# Side-chain changes in a nanobody directed at a PROP1-like PPR domain-containing protein

The starting design was a 119-residue nanobody (VHH) modelled against a largely helical surface of a PROP1-like PPR domain-containing protein from fabids. The target sequence may represent a single domain of that protein.

Target sequence: MAMASSANKKKPKNNQTPESQFSCNLNFYSKSKDLHSAISLYDTALSQSTRLNQHHFNTLLYLCSISLNDPSTKDLSLRYGFRVFDHMVSNGIKTQ

Starting nanobody: QVQLVESGGGLVQAGGTLKLSCAASGSGFSILAMAWYRQAPGKQRELVASIFFNGNTRYADSVKGRFTISKDNAENTLYLRMNSLKPEDTAVYYCKAYIFEDGTLRSYWGQGTQVTVSS

Co-folded model of the target and the binder:
């Protein structure tokens, strides 16, 4: 049986809004418990004025909370935990 | 489950002082942060002050220097001391808690306490 070369139809879908990219990467870093990458992602989103939703804030705050037990990430967790919390409550005021 | 009970509201003259309390009770939770919000008639609910579990605080610009948020960890009670009250501070004041339960961040509101400042 000879195998004929054929072009595969690809459906390139570039559905990369800043919010969509943030959500995908954050979910990945949360599953891998990678605080440093999640914080880098958060800082990048701030510099790009990316809007975050409640799920994003919950995920970041949870990741900070579980990172407190490791001395190597404790100070980072406390510092960013407060920043993320402060950002969340400032953002939440608008949704009343 | 967490229950929040506010107290300390009332009627006070302009320039006066009030102290609001919010007692948090229940089991099986860790408190990430607590906050006071207020809602005046016909206005949106706004953040007044917040306190993070490490003691860091934030204040709305309109209350800075007049209001103080604090928490008694032994009593698990949130306070708001309000000095130099103005008629514009008239609102229902709500306690809010941000709590981890089973690894999930949840938030709970109190029922609110009325503060009325007469001129």
């Amino acid at each position: 049986m000879a195998m004929a070369s054929s072009a595969n139809k690809k459906k390139p879908k570039n559905n990369q809004t800043p919010e969509s990219q943030f959500s995908c990467n954050l979910n990945f870093y949360s599953k891998s418990k990678d605080l440093h990458s999640a914080i880098s992602l958060y800082d990048t989103a701030l510099s790009q004025s990316t809007r975050l939703n409640q799920h994003h804030f919950n995920t970041l705050l949870y990741l900070c909370s579980i990172s407190l037990n490791d001395p190597s990430t404790k100070d980072l967790s406390l510092r960013y935990g407060f920043r993320v919390f402060d950002h969340m409550v400032s953002n939440g005021i608008k949704t009343q | 489950q967490v229950q929040l009970v506010e107290s300390g509201g009332g009627l006070v003259q302009a320039g006066g002082t009030l102290k609001l309390s919010c007692a948090a009770s229940g089991s099986g939770f860790s408190i990430l942060a607590m906050a006071w919000y207020r809602q005046a008639p016909g206005k949106q609910r706004e953040l007044v002050a917040s306190i993070f579990f490490n003691g860091n605080t934030r204040y709305a610009d309109s209350v800075k220097g007049r209001f103080t948020i604090s928490k008694d960890n032994a009593e698990n009670t949130l306070y708001l001391r309000m000095n130099s009250l103005k008629p514009e501070d008239t609102a229902v004041y709500y306690c809010k808690a941000y709590i981890f339960e089973d690894g999930t961040l949840r938030s709970y509101w109190g029922q609110g306490t009325q503060v009325t400042v007469s001129s």

Residues are numbered sequentially along each chain, not by an antibody scheme. All structures and binding effects described here were predicted computationally, and none was measured.

Target Phe85 lay at the centre of the interface, surrounded by binder Ala33 (CDR1), Ser50 and Phe52 (CDR2), and Tyr98 (CDR3). CDR2 also covered target Leu68, Leu78 and Phe82 and formed a salt bridge to Asp86, while CDR3 extended over target Asn58, Leu61, Tyr62 and Ser65. From the binder framework, Leu47 met target Val89 and Ile93, and Arg45 met target Gln96. Each step changed the template, meaning the best nanobody design up to that point.

## Step 1: p.Leu105Ile

Binder Leu105, which rested against target Asn58 and Leu61, was changed to isoleucine. Predicted binding was reduced, and the starting design remained the template. No reliable pose was obtained, so contacts could not explain the result. Isoleucine branches closer to the backbone than leucine, which may have altered the fit of CDR3.

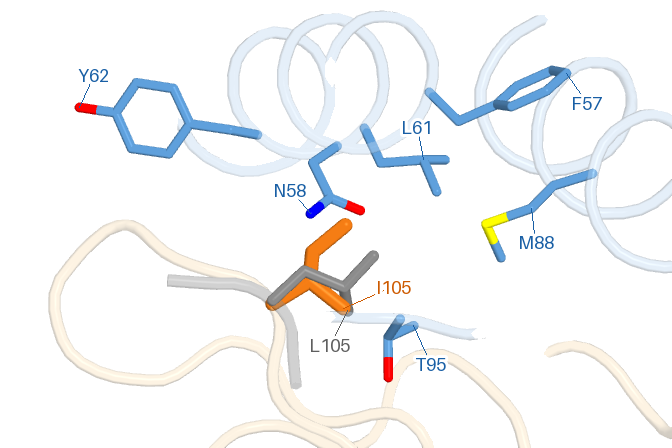
The p.Leu105Ile site, with the old side chain in gray, the new one in orange, and target residues including Asn58, Leu61 and Tyr62 in blue. Throughout, dashed lines are the polar contacts of just the one model drawn; the description keeps to bonds found in a majority of the models.

## Step 2: p.Phe52Leu

Leucine replaced binder Phe52, whose ring lay across target Gly81, Phe82 and Phe85. The change was predicted to weaken binding and was dropped. The variant could not be placed with confidence. A flat ring plausibly suits this spot, where a glycine leaves room between two aromatic side chains of the target helix.

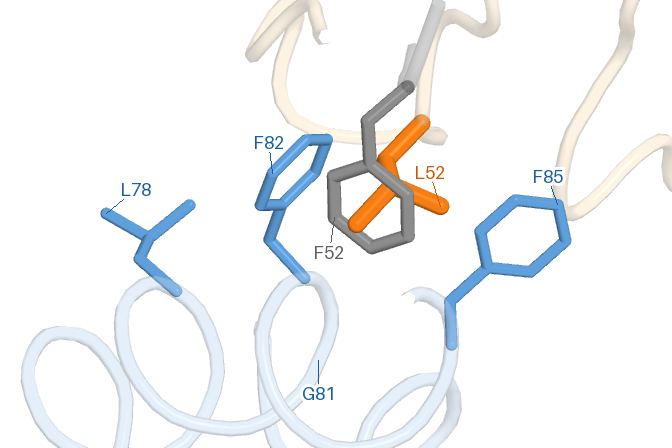
The p.Phe52Leu change beside target Leu78, Gly81, Phe82 and Phe85.

## Step 3: p.Asn56Arg/p.Tyr98Trp

Binder Asn56, in contact with target Phe82, became arginine, and binder Tyr98, in contact with target Phe85, Met88 and Val89, became tryptophan. Predicted binding was improved, and both changes entered the template. Each new residue kept its predecessor's partners. The larger indole may have covered the hydrophobic patch more fully, and arginine can lie along an aromatic face, but their contributions could not be separated.

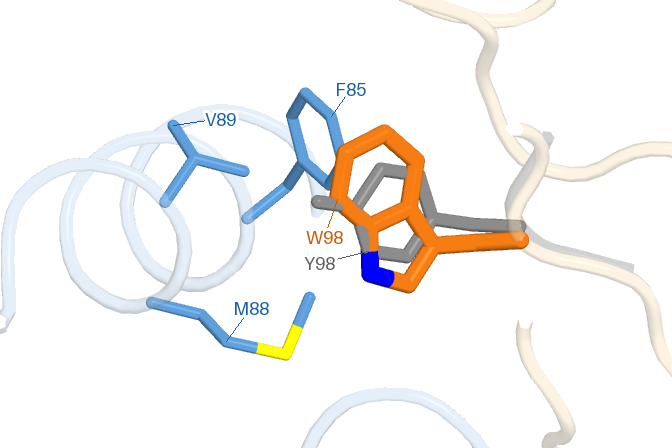
The p.Tyr98Trp change with target Phe85, Met88 and Val89.

## Step 4: p.Leu32His

In CDR1, Leu32 sat against target Leu61 and was exchanged for histidine. Predicted binding was greatly reduced, so leucine was retained. His32 only grazed target Leu61, suggesting that a polar ring was a poor substitute in a contact between two aliphatic side chains.

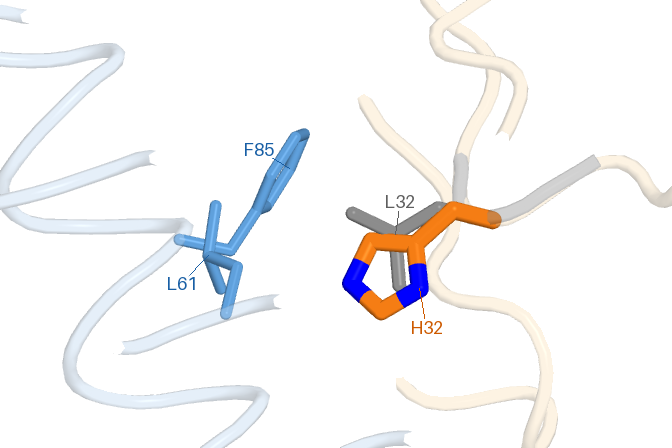
The p.Leu32His change near target Leu61 and Phe85.

## Step 5: p.Arg58Tyr/p.Trp98Phe

Tyrosine replaced binder Arg58, the salt-bridge partner of target Asp86, while phenylalanine replaced binder Trp98 over target Phe85, Met88 and Val89. Together they were predicted to weaken binding markedly, and neither was kept. Modelling gave no dependable arrangement of the complex. Loss of the positive charge, the smaller ring at position 98, or both could have been responsible.

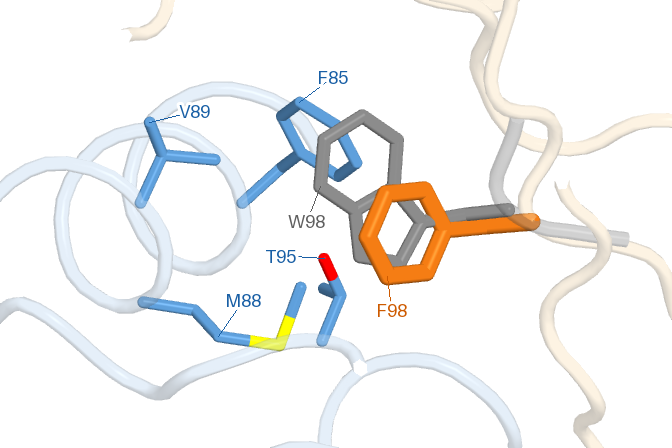
The p.Trp98Phe change with target Phe85, Met88, Val89 and Thr95.

## Step 6: p.Gly103Trp

Gly103 in CDR3, which made only marginal contact with target Tyr62, was changed to tryptophan. Predicted binding was sharply reduced, and the template stood. Trp103 lay against target Tyr62, while target Thr95 gained a contact with binder Trp98 and a hydrogen bond with binder Ser107. These additions did not account for the outcome, although accommodating the bulky ring may have shifted the binder into a less favorable position.

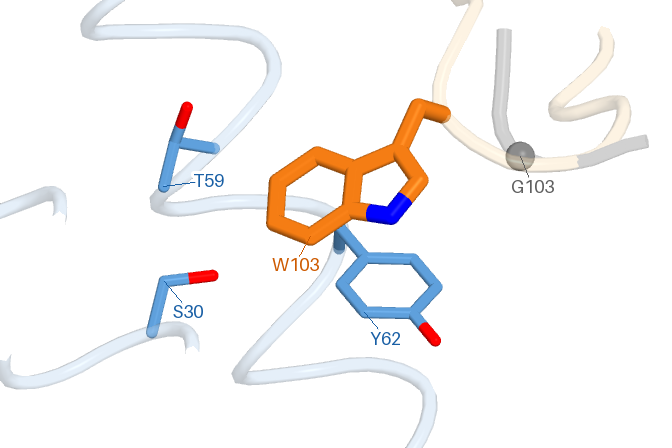
The p.Gly103Trp change with target Ser30, Thr59 and Tyr62, shown with the previous binder superimposed on the new pose.

## Step 7: p.Leu105Lys

Lysine was introduced in place of binder Leu105, the neighbour of target Asn58 and Leu61. This was predicted to weaken binding substantially and was not adopted. The pose was too uncertain to assign contacts. One likely cost was placing a charged group against the nonpolar side chain of target Leu61.

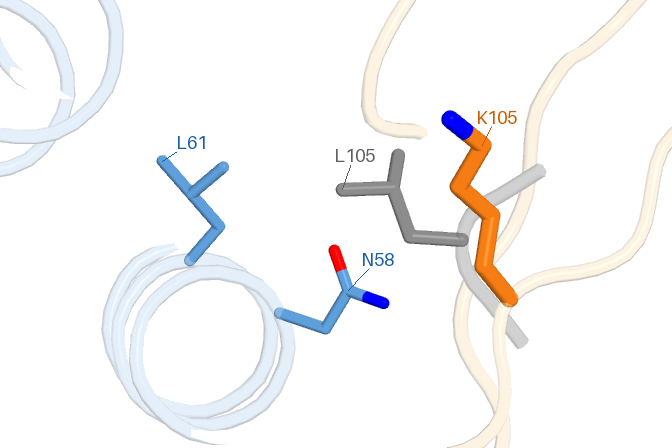
The p.Leu105Lys change next to target Asn58 and Leu61.

## Step 8: p.Phe52Leu/p.Asn54Gly

Two CDR2 residues changed together: Phe52, which covered target Gly81, Phe82 and Phe85, became leucine, and Asn54, which brushed target Leu78, became glycine. Predicted binding was reduced, and the pair was discarded. Both positions retained their contacts, but binder Trp98 lost target Val89 and binder Leu105 lost target Leu61. The result agreed with the preference for a ring at position 52 inferred in step 2, though the glycine may also have contributed.

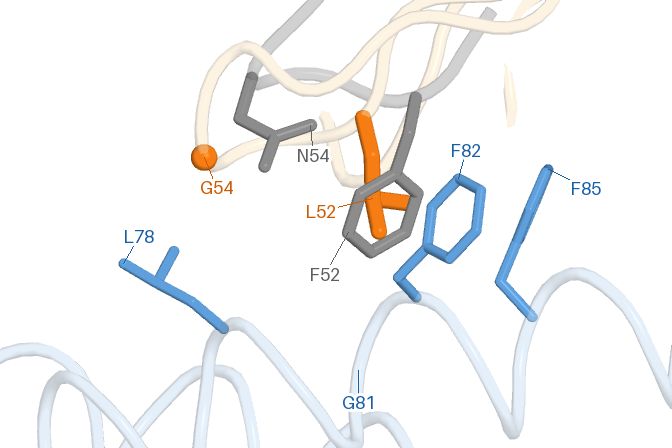
The p.Phe52Leu/p.Asn54Gly changes with target Leu78, Gly81, Phe82 and Phe85.

## Step 9: p.Ala33Phe

Binder Ala33, whose methyl group met target Phe85, was enlarged to phenylalanine. Predicted binding was strongly reduced, and alanine stayed. No trustworthy pose emerged. Because binder Ser50, Phe52 and Trp98 already surrounded the same target ring, there was probably little space for another large side chain.

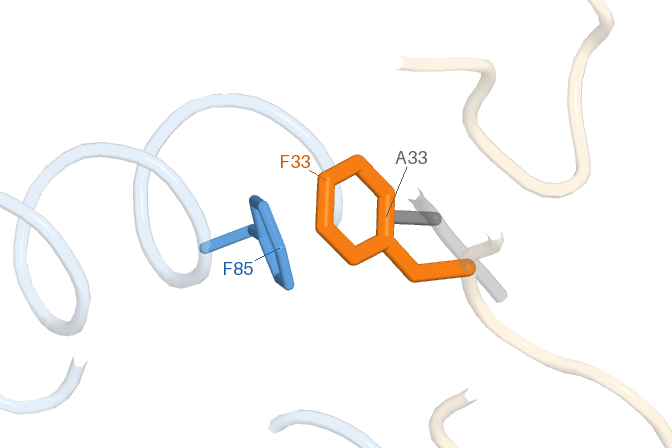
The p.Ala33Phe change beside target Phe85.

## Step 10: p.Phe53Ile

Phe53 in CDR2, which leaned on target Leu68 and Leu78, was replaced by isoleucine. The change was predicted to strengthen binding and was carried forward. Ile53 kept only a light contact with target Leu78, whereas binder Arg58 gained one with target Phe82. The smaller side chain may have let CDR2 settle better against the helix, since the local contacts alone did not explain the gain.

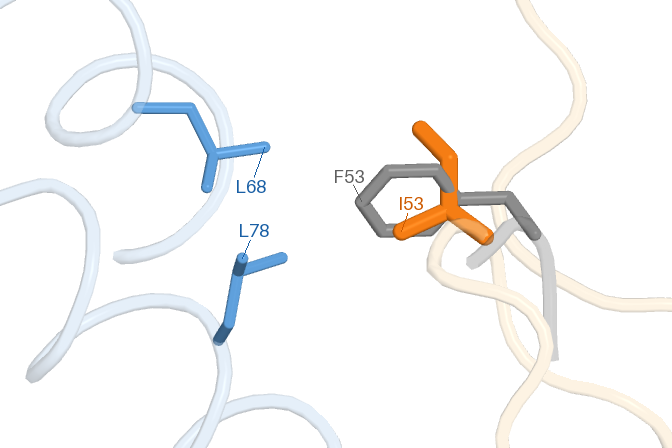
The p.Phe53Ile change with target Leu68 and Leu78.

## Step 11: p.Leu32Gly

Binder Leu32, a partner of target Leu61, was next changed to glycine. Predicted binding was much reduced, leaving the template as it was. Gly32 had no consistent contact with the target. Taken with the histidine variant, this suggested that the position needed a nonpolar side chain long enough to reach target Leu61.

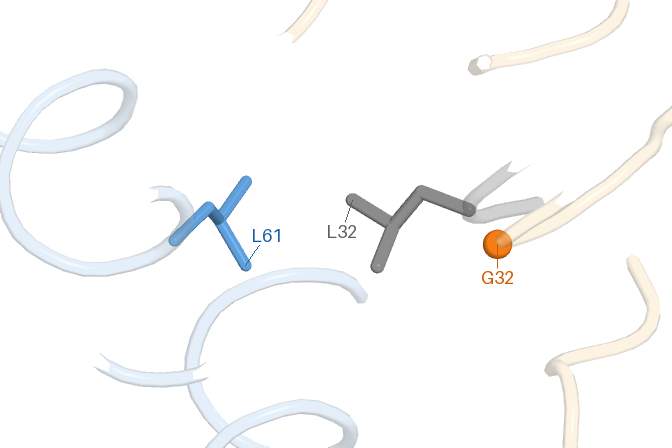
The p.Leu32Gly change opposite target Leu61.

## Step 12: p.Ala33Pro

Proline took the place of binder Ala33 against target Phe85. It was predicted to weaken binding and was set aside. Pro33 still met that ring, and binder Ile53 engaged target Leu78 more fully, but target Leu61 lost its contacts with binder Leu32 and Leu105. Proline's constrained backbone may have displaced the adjacent Leu32 and disturbed that side of the interface.

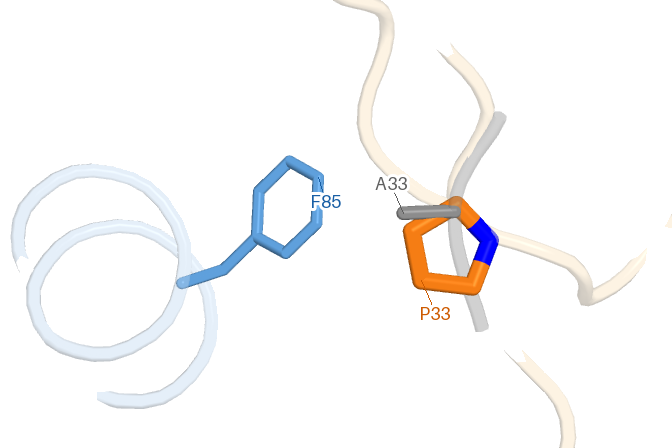
The p.Ala33Pro change with target Phe85.

## Step 13: p.Gly103Pro

Binder Gly103, at the fringe of target Tyr62, was changed to proline. Predicted binding was improved, and this variant became the template. Pro103 itself remained peripheral. Nearby, binder Phe100 gained target Ile66, and binder Leu105 exchanged target Asn58 for Tyr62. The benefit was probably indirect, with proline restricting CDR3 to a shape that presented those hydrophobic side chains well.

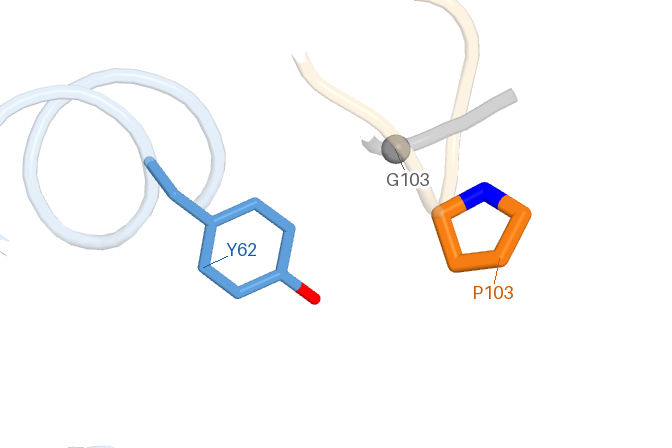
The p.Gly103Pro change near target Tyr62.

## Step 14: p.Ala35Leu/p.Asp102Gly

Ala35 in CDR1 became leucine and Asp102 in CDR3 became glycine; neither original residue had a persistent target contact. The combination was predicted to weaken binding and was not retained. Leu35 reached target Phe85 and Val89, Gly102 skimmed target Tyr62, and CDR3 added contacts with target Asn58, Leu61 and Tyr62. However, binder Ser50 lost target Phe85, and binder Leu47 and Trp98 lost target Val89. Leucine may have crowded out these neighbours, although this step alone could not distinguish the two changes.

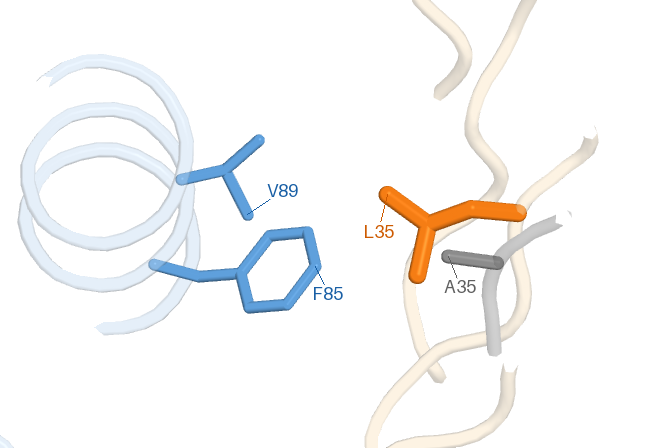
The p.Ala35Leu change with target Phe85 and Val89.

## Step 15: p.Asp102Gly

Binder Asp102, which had no regular partner on the target, was changed to glycine on its own. Predicted binding was essentially unchanged, and the template kept aspartate. Gly102 again skimmed target Tyr62. Binder Phe100, Pro103 and Leu105 gained target Leu61, Tyr62 and Asn58, respectively, while binder Leu47, Phe100 and Leu105 lost target Val89, Ile66 and Leu61. These exchanges apparently balanced, pointing to p.Ala35Leu as the likely liability in step 14.

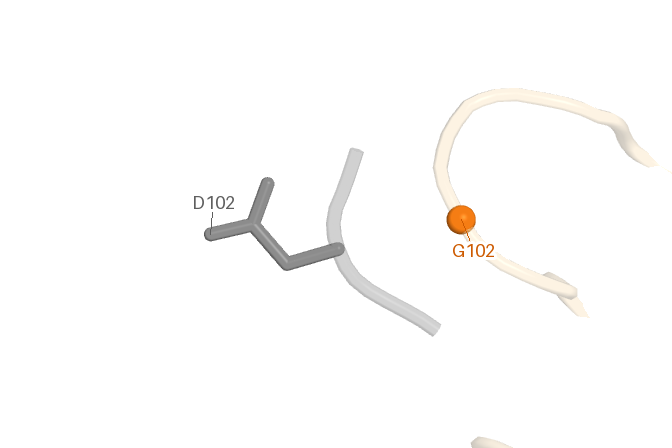
The p.Asp102Gly change, with no target residue near enough to be shown.

## Step 16: p.Leu105Tyr

Binder Leu105, now lying against target Leu61 and Tyr62, was replaced by tyrosine. Predicted binding was greatly reduced, and leucine was kept. Tyr105 contacted target Asn58 and Leu61 but not Tyr62. Alongside the isoleucine and lysine results, this implied that the site favored leucine's particular size and shape as well as its nonpolar character.

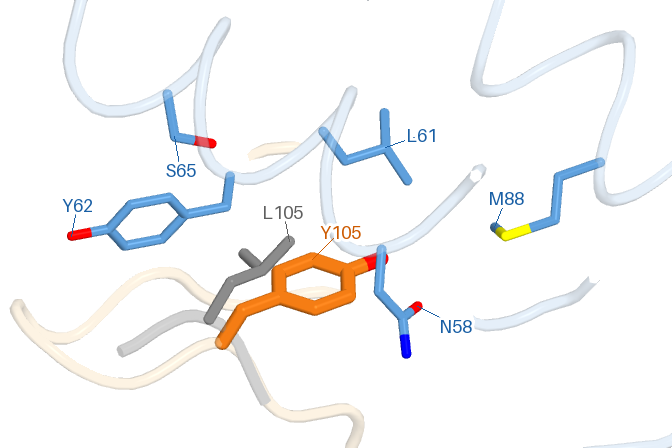
The p.Leu105Tyr change among target Asn58, Leu61, Tyr62, Ser65 and Met88.

## The final design: p.Phe53Ile/p.Asn56Arg/p.Tyr98Trp/p.Gly103Pro

The best design overall was the template established in step 13, which also carried the changes from steps 3 and 10. Its predicted binding was greatly improved over that of the starting nanobody, and its interface was modelled with confidence.

Final nanobody: QVQLVESGGGLVQAGGTLKLSCAASGSGFSILAMAWYRQAPGKQRELVASIFINGRTRYADSVKGRFTISKDNAENTLYLRMNSLKPEDTAVYYCKAWIFEDPTLRSYWGQGTQVTVSS

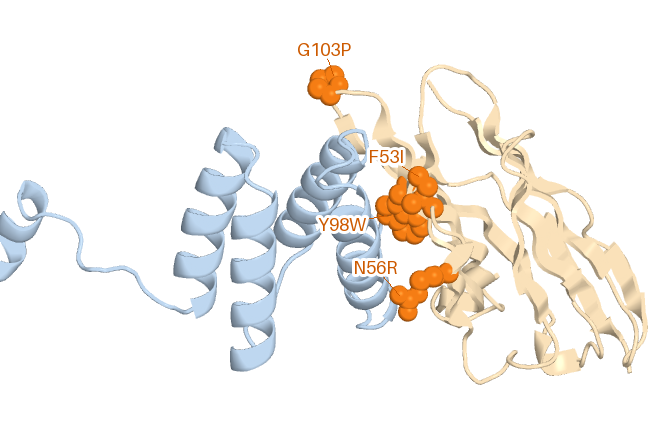
The whole final complex, with the target in pale blue, the binder in pale orange, and side chains that differ from the start as orange spheres.

## What the predictions favored against this target

The predictions favored a closely fitted hydrophobic cover over target Phe82, Phe85, Met88 and Val89. The binder supplied it through an aromatic Phe52, a small Ala33 and a broad Trp98, supported by Leu47 and Ser50. Binder Arg56 and Arg58 both met target Phe82, with Arg58 also forming the salt bridge to Asp86. The evidence for positions 56, 58 and 98 came only from paired changes.

Around target Leu61, Tyr62, Ser65 and Ile66, leucine was preferred at binder positions 32 and 105, with Phe100 completing the contact. At the margins, isoleucine at binder position 53 and proline at 103 were favored despite little direct contact, probably because they helped seat their loops.

The binder changes to avoid were polar or charged replacements of the two leucines, removal of the side chain at 32, a different shape at 105, loss of the ring at 52, proline at 33, and large side chains at 33, 103 and probably 35. Added contacts did not by themselves improve predicted binding, which appeared to depend more on preserving the fit around target Phe85 and Leu61 together.